Engineer: The target is an N-acetyltransferase domain-containing protein from the Terrabacteria group: MVPGNTDIANYSSFNNMVDRLNCSEVDEGFVPTTTLFYFKDSIIIGAVDIRHQLNDKLSNIGGHVGYGVAKSYRGKGYATILLEKALDELKTLNVEVVLMTCNPLNFASQTVMKKCGGYQIESYIKKNGKPVHRYHIPNTK

The starting nanobody is: QVQLQESGGGLVQAGGSLRLSCAASGSTSGIDWMGWYRQAPGKQREFVAISFSGGTFYAGSVKGRFTISRDNAKNTVYLQMNSLEPEDTAVYYCNVFKDGDEYWGQGTQVTVSA

Modelled complex:
């Protein structure tokens, strides 16, 4: 079973939100973002970036959610916990279909996405010809 | 690989200030975040502060007193510690996260006398 995760700290990128609210233009590479950190025994072992909306770049590569778990803590369910928390946050933002992307050879990430109800959609082909797998995750729970 | 060198520790009286530095060398492109932890005698290592692309984040016990900053040109992270208290006495460790790997410095001692 996954260890307790009550110590996940919430962080919203306040500068990003203030800049968007206070500016007539939004930096093209900039979207409102929330970052959550997973603390285990007072050490950060993982994080998830939650993009509240997509721009053109994120609609192809990156999507709504990017997460990472320290290599020594992988394969222990922490990635699923981070993704589930990201889906909860996006639900409060009325994002009912979540986009995620990954390298086609990242089988672990694809397994986590499918475990959370994800299904593959049309891939994106990068300028170098390499594909990026893309997934929709229904977020109506 | 990434190598970390902390500096700036020492002895200071309560209410004083210190500035810690941590220089990263080696394969330093693509660092995801840099931060500080500390460990007091007989206690577990604890989070202090982190600098990442979305901003900064602090442990509640140091918020408002400590400031993390980063010089990306020098691959160096700083911890400005103001209004130091005896409870801040610890070995302070630099931490870097890059491509799923965690790197730790050797630590620098900070001692705050009453």
């Amino acid at each position: 079973m996954v260890p307790g995760n009550t110590d996940i700290a919430n962080y919203s990128s306040f500068n990003n939100m203030v800049d968007r609210l206070n500016c007539s233009e939004v930096d093209e590479g900039f979207v409102p973002t929330t970052t959550l950190f997973y603390f285990k025994d007072s050490i950060i072992i993982g994080a998830v970036d939650i993009r509240h909306q997509l721009n053109d770049k994120l609609s192809n590569i990156g999507g709504h959610v990017g997460y990472g778990v320290a290599k020594s803590y992988r394969g222990k369910g922490y990635a699923t916990i981070l993704l589930e928390k990201a889906l909860d946050e996006l639900k409060t933002l009325n994002v009912e279909v979540v986009l995620m992307t990954c390298n086609p050879l990242n089988f672990a990430s694809q397994t986590v996405m499918k475990k959370c109800g994800g299904y593959q959609i049309e891939s994106y082909i990068k300028k170098n010809g390499k594909p990026v797998h893309r997934y929709h995750i229904p977020n109506t729970k | 690989q990434v190598q970390l060198q902390e500096s700036g520790g020492g002895l200071v009286q309560a209410g004083g200030s210190l500035r810690l530095s941590c220089a990263a060398s080696g394969s330093t492109s693509g660092i995801d975040w840099m931060g500080w932890y500390r460990q007091a005698p007989g206690k577990q290592r604890e989070f202090v502060a982190i600098s990442f692309s979305g901003g900064t984040f602090y442990a509640g016990s140091v918020k408002g007193r400590f400031t993390i900053s980063r010089d990306n040109a020098k691959n160096t992270v700083y911890l400005q510690m103001n209004s130091l208290e005896p409870e801040d006495t610890a070995v302070y460790y630099c931490n870097v996260f890059k491509d799923g790997d965690e790197y730790w410095g050797q630590g620098t001692q900070v001692t705050v006398s009453a």

Where does it sit?

Analyst: Every structure here is modeled, so each effect on binding is a prediction. Numbering is sequential, not by an antibody scheme. The nanobody's W33, Y37, F47 and CDR2 cover target strands bearing T35, F37, F39, I43, I44 and A47, while CDR3 reaches target A70 and K71. Each round mutates the best design so far, the template.

Engineer: Is a variant with D101H and E102D in CDR3 predicted to bind more strongly than the start?

Analyst: No, far more weakly. Binder D101 forms a salt bridge with target K71, and E102 lies against target A70. The variant has no reliable pose, and the two mutations' effects cannot be separated.

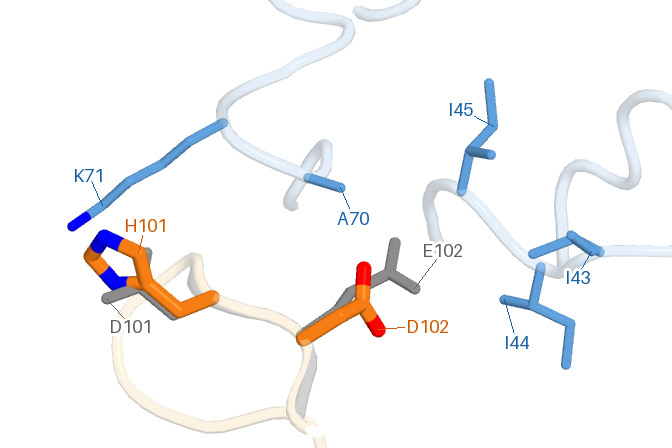
D101H and E102D overlaid on the earlier pose near target A70 and K71, with old side chains gray, new ones orange and target residues blue. Here and below, any dashes link polar atoms that lie close in one sampled model; the discussion ignores those that don't recur across predictions.

Engineer: Is F52V, in CDR2, an improvement?

Analyst: No, it is a large predicted step backward, with no dependable pose. The phenylalanine rests on target Y11, T35 and F37, a surface valine is probably too small to cover.

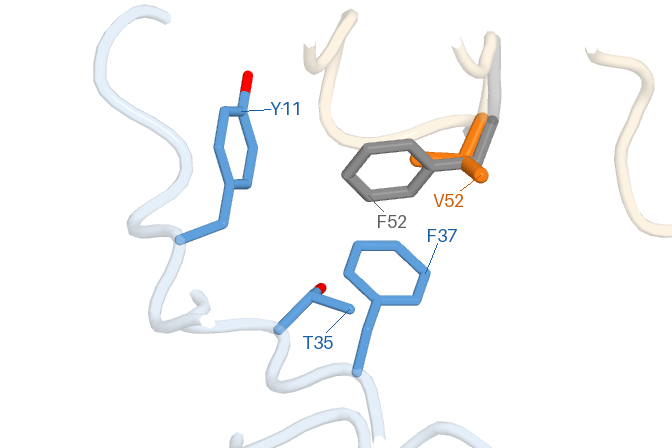
F52V overlaid on the earlier pose, with target Y11, T35 and F37.

Engineer: Will the target be bound less tightly after F57M, also in CDR2?

Analyst: No, more tightly in the model, so this becomes the template. Phenylalanine touches target A9 and F39; methionine touches F37 and F39. The pose shifts, and binder W33 also reaches target F37. A flexible hydrophobic chain may fit these rings better.

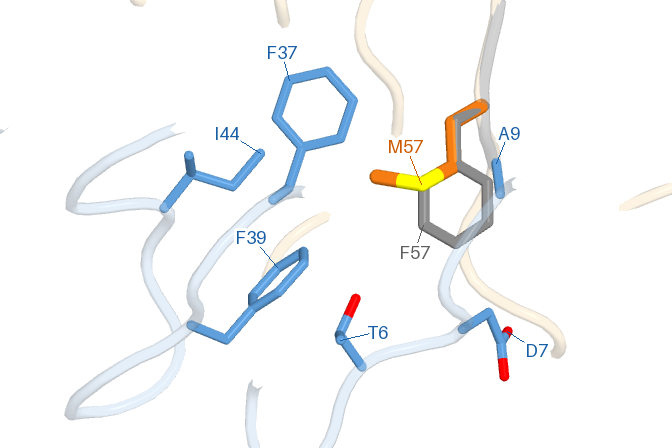
F57M near target A9, F37 and F39, with the old binder overlaid on the new pose.

Engineer: Are F52T, S53A and G55A together neutral?

Analyst: No, they are predicted to be very detrimental, leaving no credible pose. Of these CDR2 residues, only F52 has steady contacts, with target T35 and F37. Losing its ring is a plausible cause, given F52V.

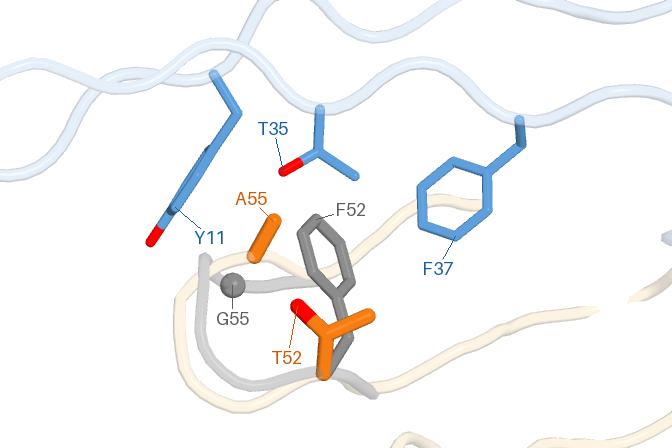
F52T and G55A overlaid on the earlier pose, with target T35 and F37.

Engineer: Should G54S, G55L and E102D keep, gain or lose binding?

Analyst: They are likely to lose a great deal, and the pose is uncertain. Neither CDR2 glycine has a steady contact, while binder E102 meets target A70. The contacts don't reveal the cause.

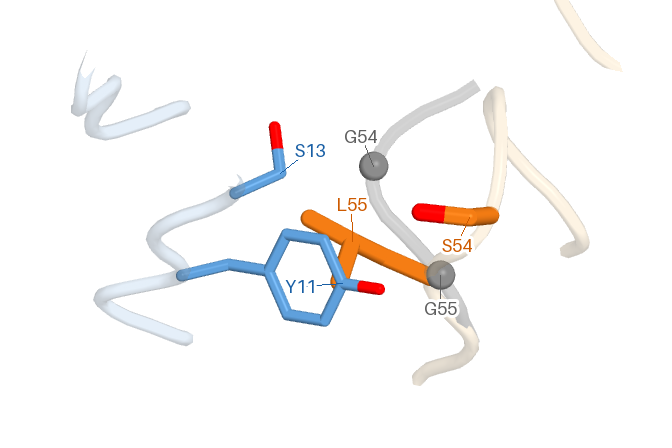
G54S and G55L overlaid on the earlier pose, with target Y11 and S13.

Engineer: Determine whether binding rises after S53G and G55R.

Analyst: Yes, predicted binding rises, and both carry forward. Binder position 53 stays out of contact. In a shifted pose, R55 makes a hydrogen bond to target T35 and a salt bridge with D49, where glycine made neither. That charge pairing likely helps, though S53G may contribute.

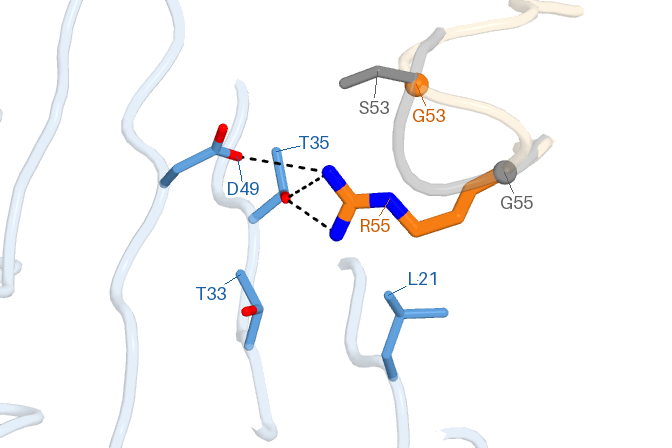
G55R and S53G near target T35 and D49, with the old binder overlaid on the new pose.

Engineer: Do T28I and I31R in CDR1, with F97M in CDR3, make a stronger binder?

Analyst: No, a weaker one by prediction. Neither CDR1 position holds a contact before or after, and methionine meets target A70 as phenylalanine does. The pose shifts and binder I50 gains target I44, none of which explains the loss.

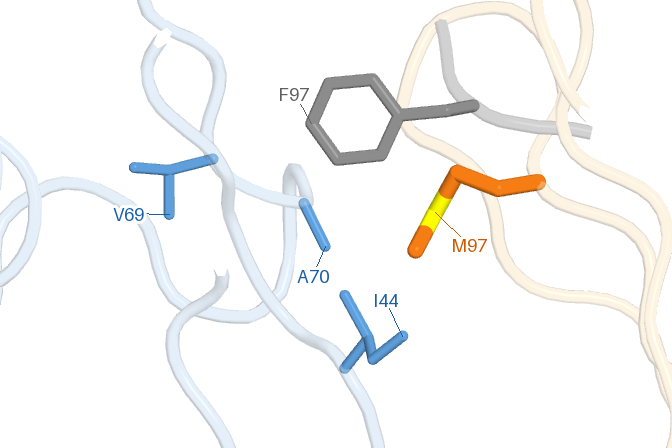
F97M beside target I44, V69 and A70.

Engineer: Do G30S, F52H and E102I improve on the template?

Analyst: Yes, they are a predicted improvement, and all three are kept. Binder H52 preserves the ring's packing on target T35 and F37 and adds a hydrogen bond to D49. Isoleucine replaces glutamate against target A70, plausibly suiting that nonpolar side chain. Binder S30 makes no steady contact, and I50 gains target I44. No single mutation can claim the credit.

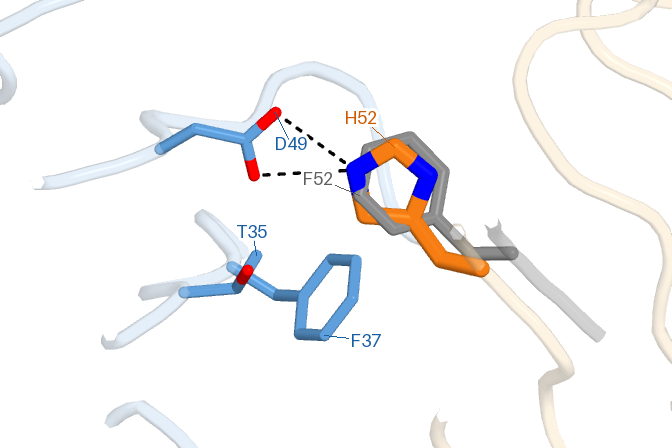
F52H beside target T35, F37 and D49.

Engineer: Is the target held less tightly after H52F, F97Q and D99E?

Analyst: Yes, less tightly in the model. Phenylalanine cannot keep histidine's hydrogen bond to target D49. Glutamine trades packing on target A70 for a hydrogen bond to the I44 backbone, and binder position 99 stays peripheral. As the pose shifts, binder I50 loses target F37 and I44, and M57 loses target F39, so thinner hydrophobic packing may contribute.

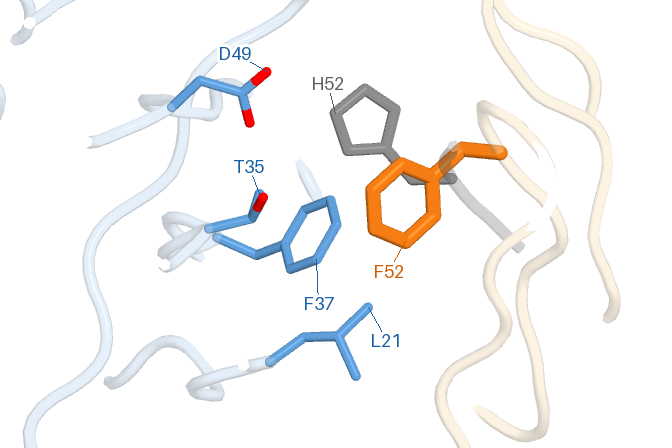
H52F beside target L21, T35, F37 and D49.

Engineer: Is F97D alone neutral?

Analyst: No, it is highly detrimental to predicted binding. The phenylalanine lies against target A70, whereas aspartate holds no contact and the pose moves. A short, charged side chain seems ill suited to this nonpolar spot.

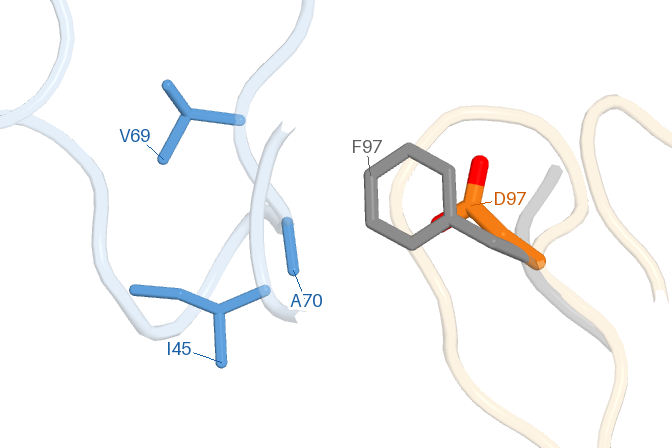
F97D beside target I45, V69 and A70.

Engineer: Are R55S, D101S and I102N expected to keep, gain or lose binding?

Analyst: To lose much of it. Binder R55 gives up target L21, T33, T35 and D49, its serine merely grazing F14 and N16. The salt bridge to target K71 goes too, and binder N102 only brushes target I44 and A70. In the shifted pose binder M57 gains target Y11, apparently little compensation.

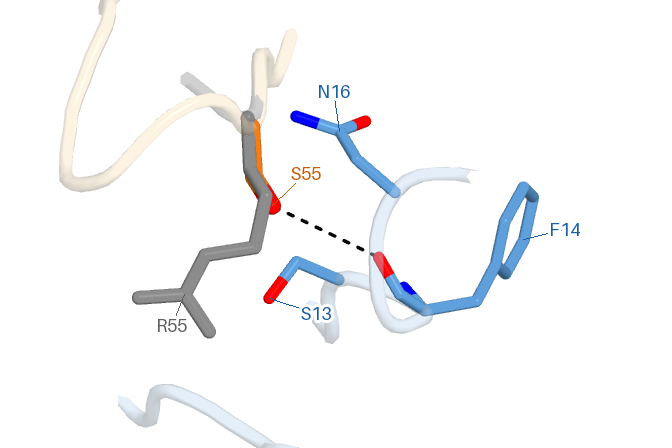
R55S near target S13, F14 and N16, with the old binder overlaid on the new pose.

Engineer: Does binding rise after H52Y, T56R and I102Y?

Analyst: No, it is predicted to fall sharply. Binder Y52 retains histidine's contacts, including the hydrogen bond to target D49, and Y102 adds target I43 and I44, hydrogen bonding to the latter's backbone. Binder position 56 loses its faint touch on target L21. Meanwhile binder W33 loses target G46, and I50 loses I44. The added bulk may disturb central packing.

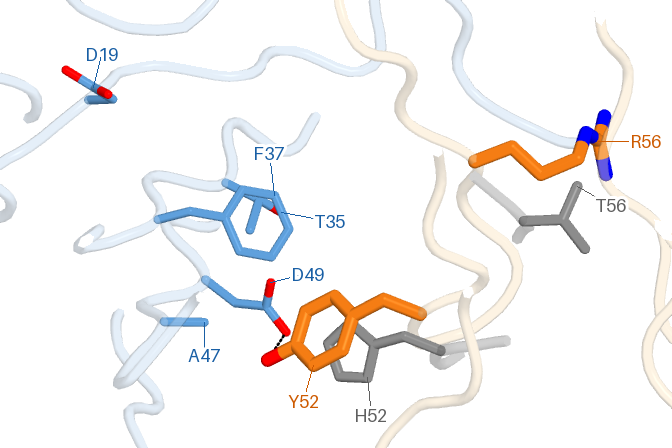
H52Y and T56R beside target D19, T35, F37 and D49.

Engineer: Is the variant with I50Y, T56Y and G100W a stronger binder?

Analyst: No, it is modeled as far weaker. Binder W100 keeps glycine's backbone hydrogen bond with target K71 and adds Y67, G68 and V69. But binder Y50 and H52 lose target F37, and Y56 holds no contact. The pose shifts, with binder W33 exchanging target I44 and G46 for F37. New edge contacts seemingly cannot offset a rearranged center.

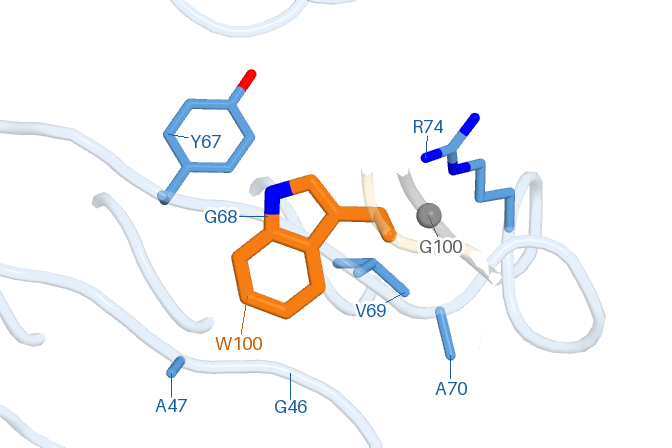
G100W beside target Y67, G68 and V69.

Engineer: Are T56Q, D99K and D101E an improvement?

Analyst: No, they are predicted to be on par, and the template stays. Glutamate preserves aspartate's salt bridge with target K71. Binder positions 56 and 99 have at most glancing contacts either way, which may explain their tolerance.

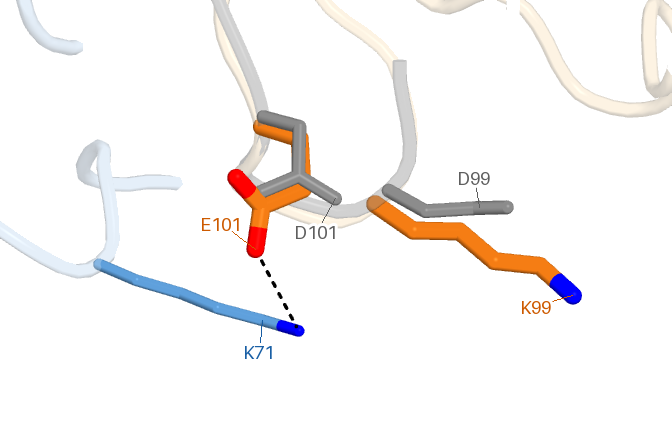
D101E and D99K beside target K71.

Engineer: Will binding be less tight after A59I, D99E and D101W?

Analyst: Yes, much less in the prediction, with no trustworthy pose. Binder A59 has no steady contact and D99 just skims target K71. Tryptophan cannot replace D101's salt bridge with that lysine, but its share of the loss is unknown.

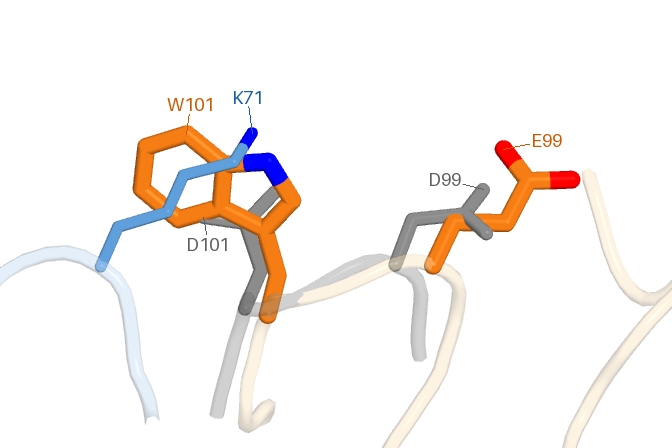
D101W and D99E overlaid on the earlier pose, with target K71.

Engineer: Is D32N, in CDR1, neutral?

Analyst: Yes, it is computed to be neutral and is not kept. The pose moves, but neither side chain steadily touches the target, so this charge appears dispensable.

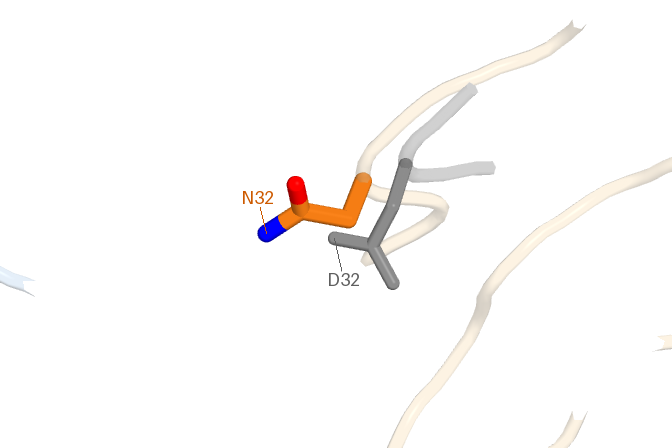
D32N, with no target residue close enough to draw.

Engineer: Should I31R with D99E keep, gain or lose binding?

Analyst: They are likely to keep it, leaving the template unchanged. Unlike isoleucine, binder R31 reaches target G66 and hydrogen bonds to the Y67 backbone, while E99 drifts out of contact. Binder W33 gains target I45, and G100 bonds to R74. However, binder D101 swaps its salt bridge for a hydrogen bond to target K71's backbone. Gains and losses may cancel.

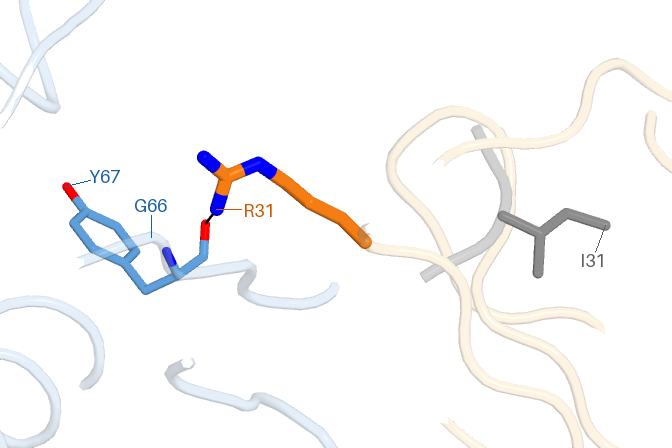
I31R near target G66 and Y67, with the old binder overlaid on the new pose.

Engineer: Determine whether binding rises after R55W.

Analyst: No, predicted binding falls. Tryptophan settles against target N22 and C23 in a shifted pose, losing arginine's packing and its bonds to T35 and D49. Bulk apparently cannot substitute for that polar pairing.

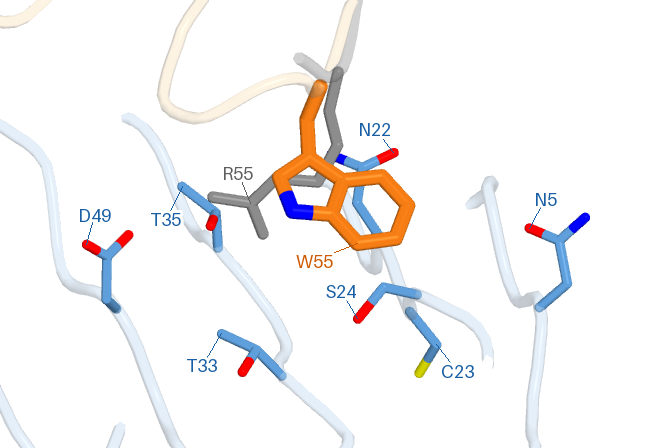
R55W beside target N22, C23, T35 and D49.

Engineer: Which design is best overall?

Analyst: The round eight template, carrying G30S, F52H, S53G, G55R, F57M and E102I. It is predicted to bind far better than the start, with moderate confidence in its interface: QVQLQESGGGLVQAGGSLRLSCAASGSTSSIDWMGWYRQAPGKQREFVAISHGGRTMYAGSVKGRFTISRDNAKNTVYLQMNSLEPEDTAVYYCNVFKDGDIYWGQGTQVTVSA

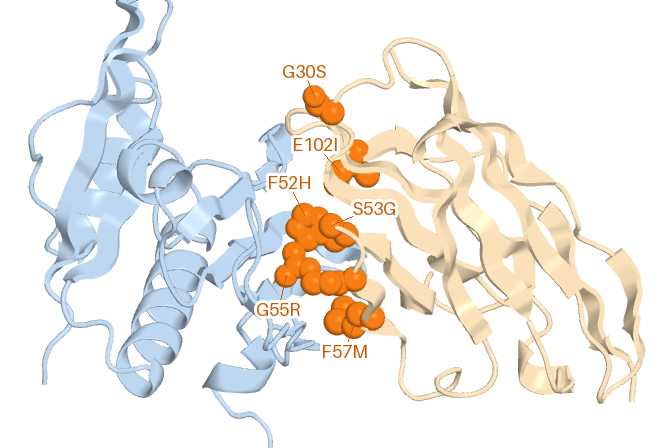
The final complex, with the target pale blue, the binder pale orange and mutated side chains as orange spheres.

Engineer: What does this target want from a binder?

Analyst: The predictions favor hydrophobic cover of target F37, F39, I43 and I44, supplied by binder W33, Y37, F47, I50, W104 and a flexible M57. Beside that patch, they favor arginine at binder position 55 and a compact ring such as histidine at 52, both bonding to target D49. In CDR3, they favor nonpolar F97 and I102 against target A70, and an acidic residue at 101 near target K71, although that salt bridge is not always needed.

They disfavor small side chains at binder position 52, aspartate at 97 and tryptophan at 55. Combinations of bulky mutations that disturb the central packing also fare poorly, even when they add contacts elsewhere.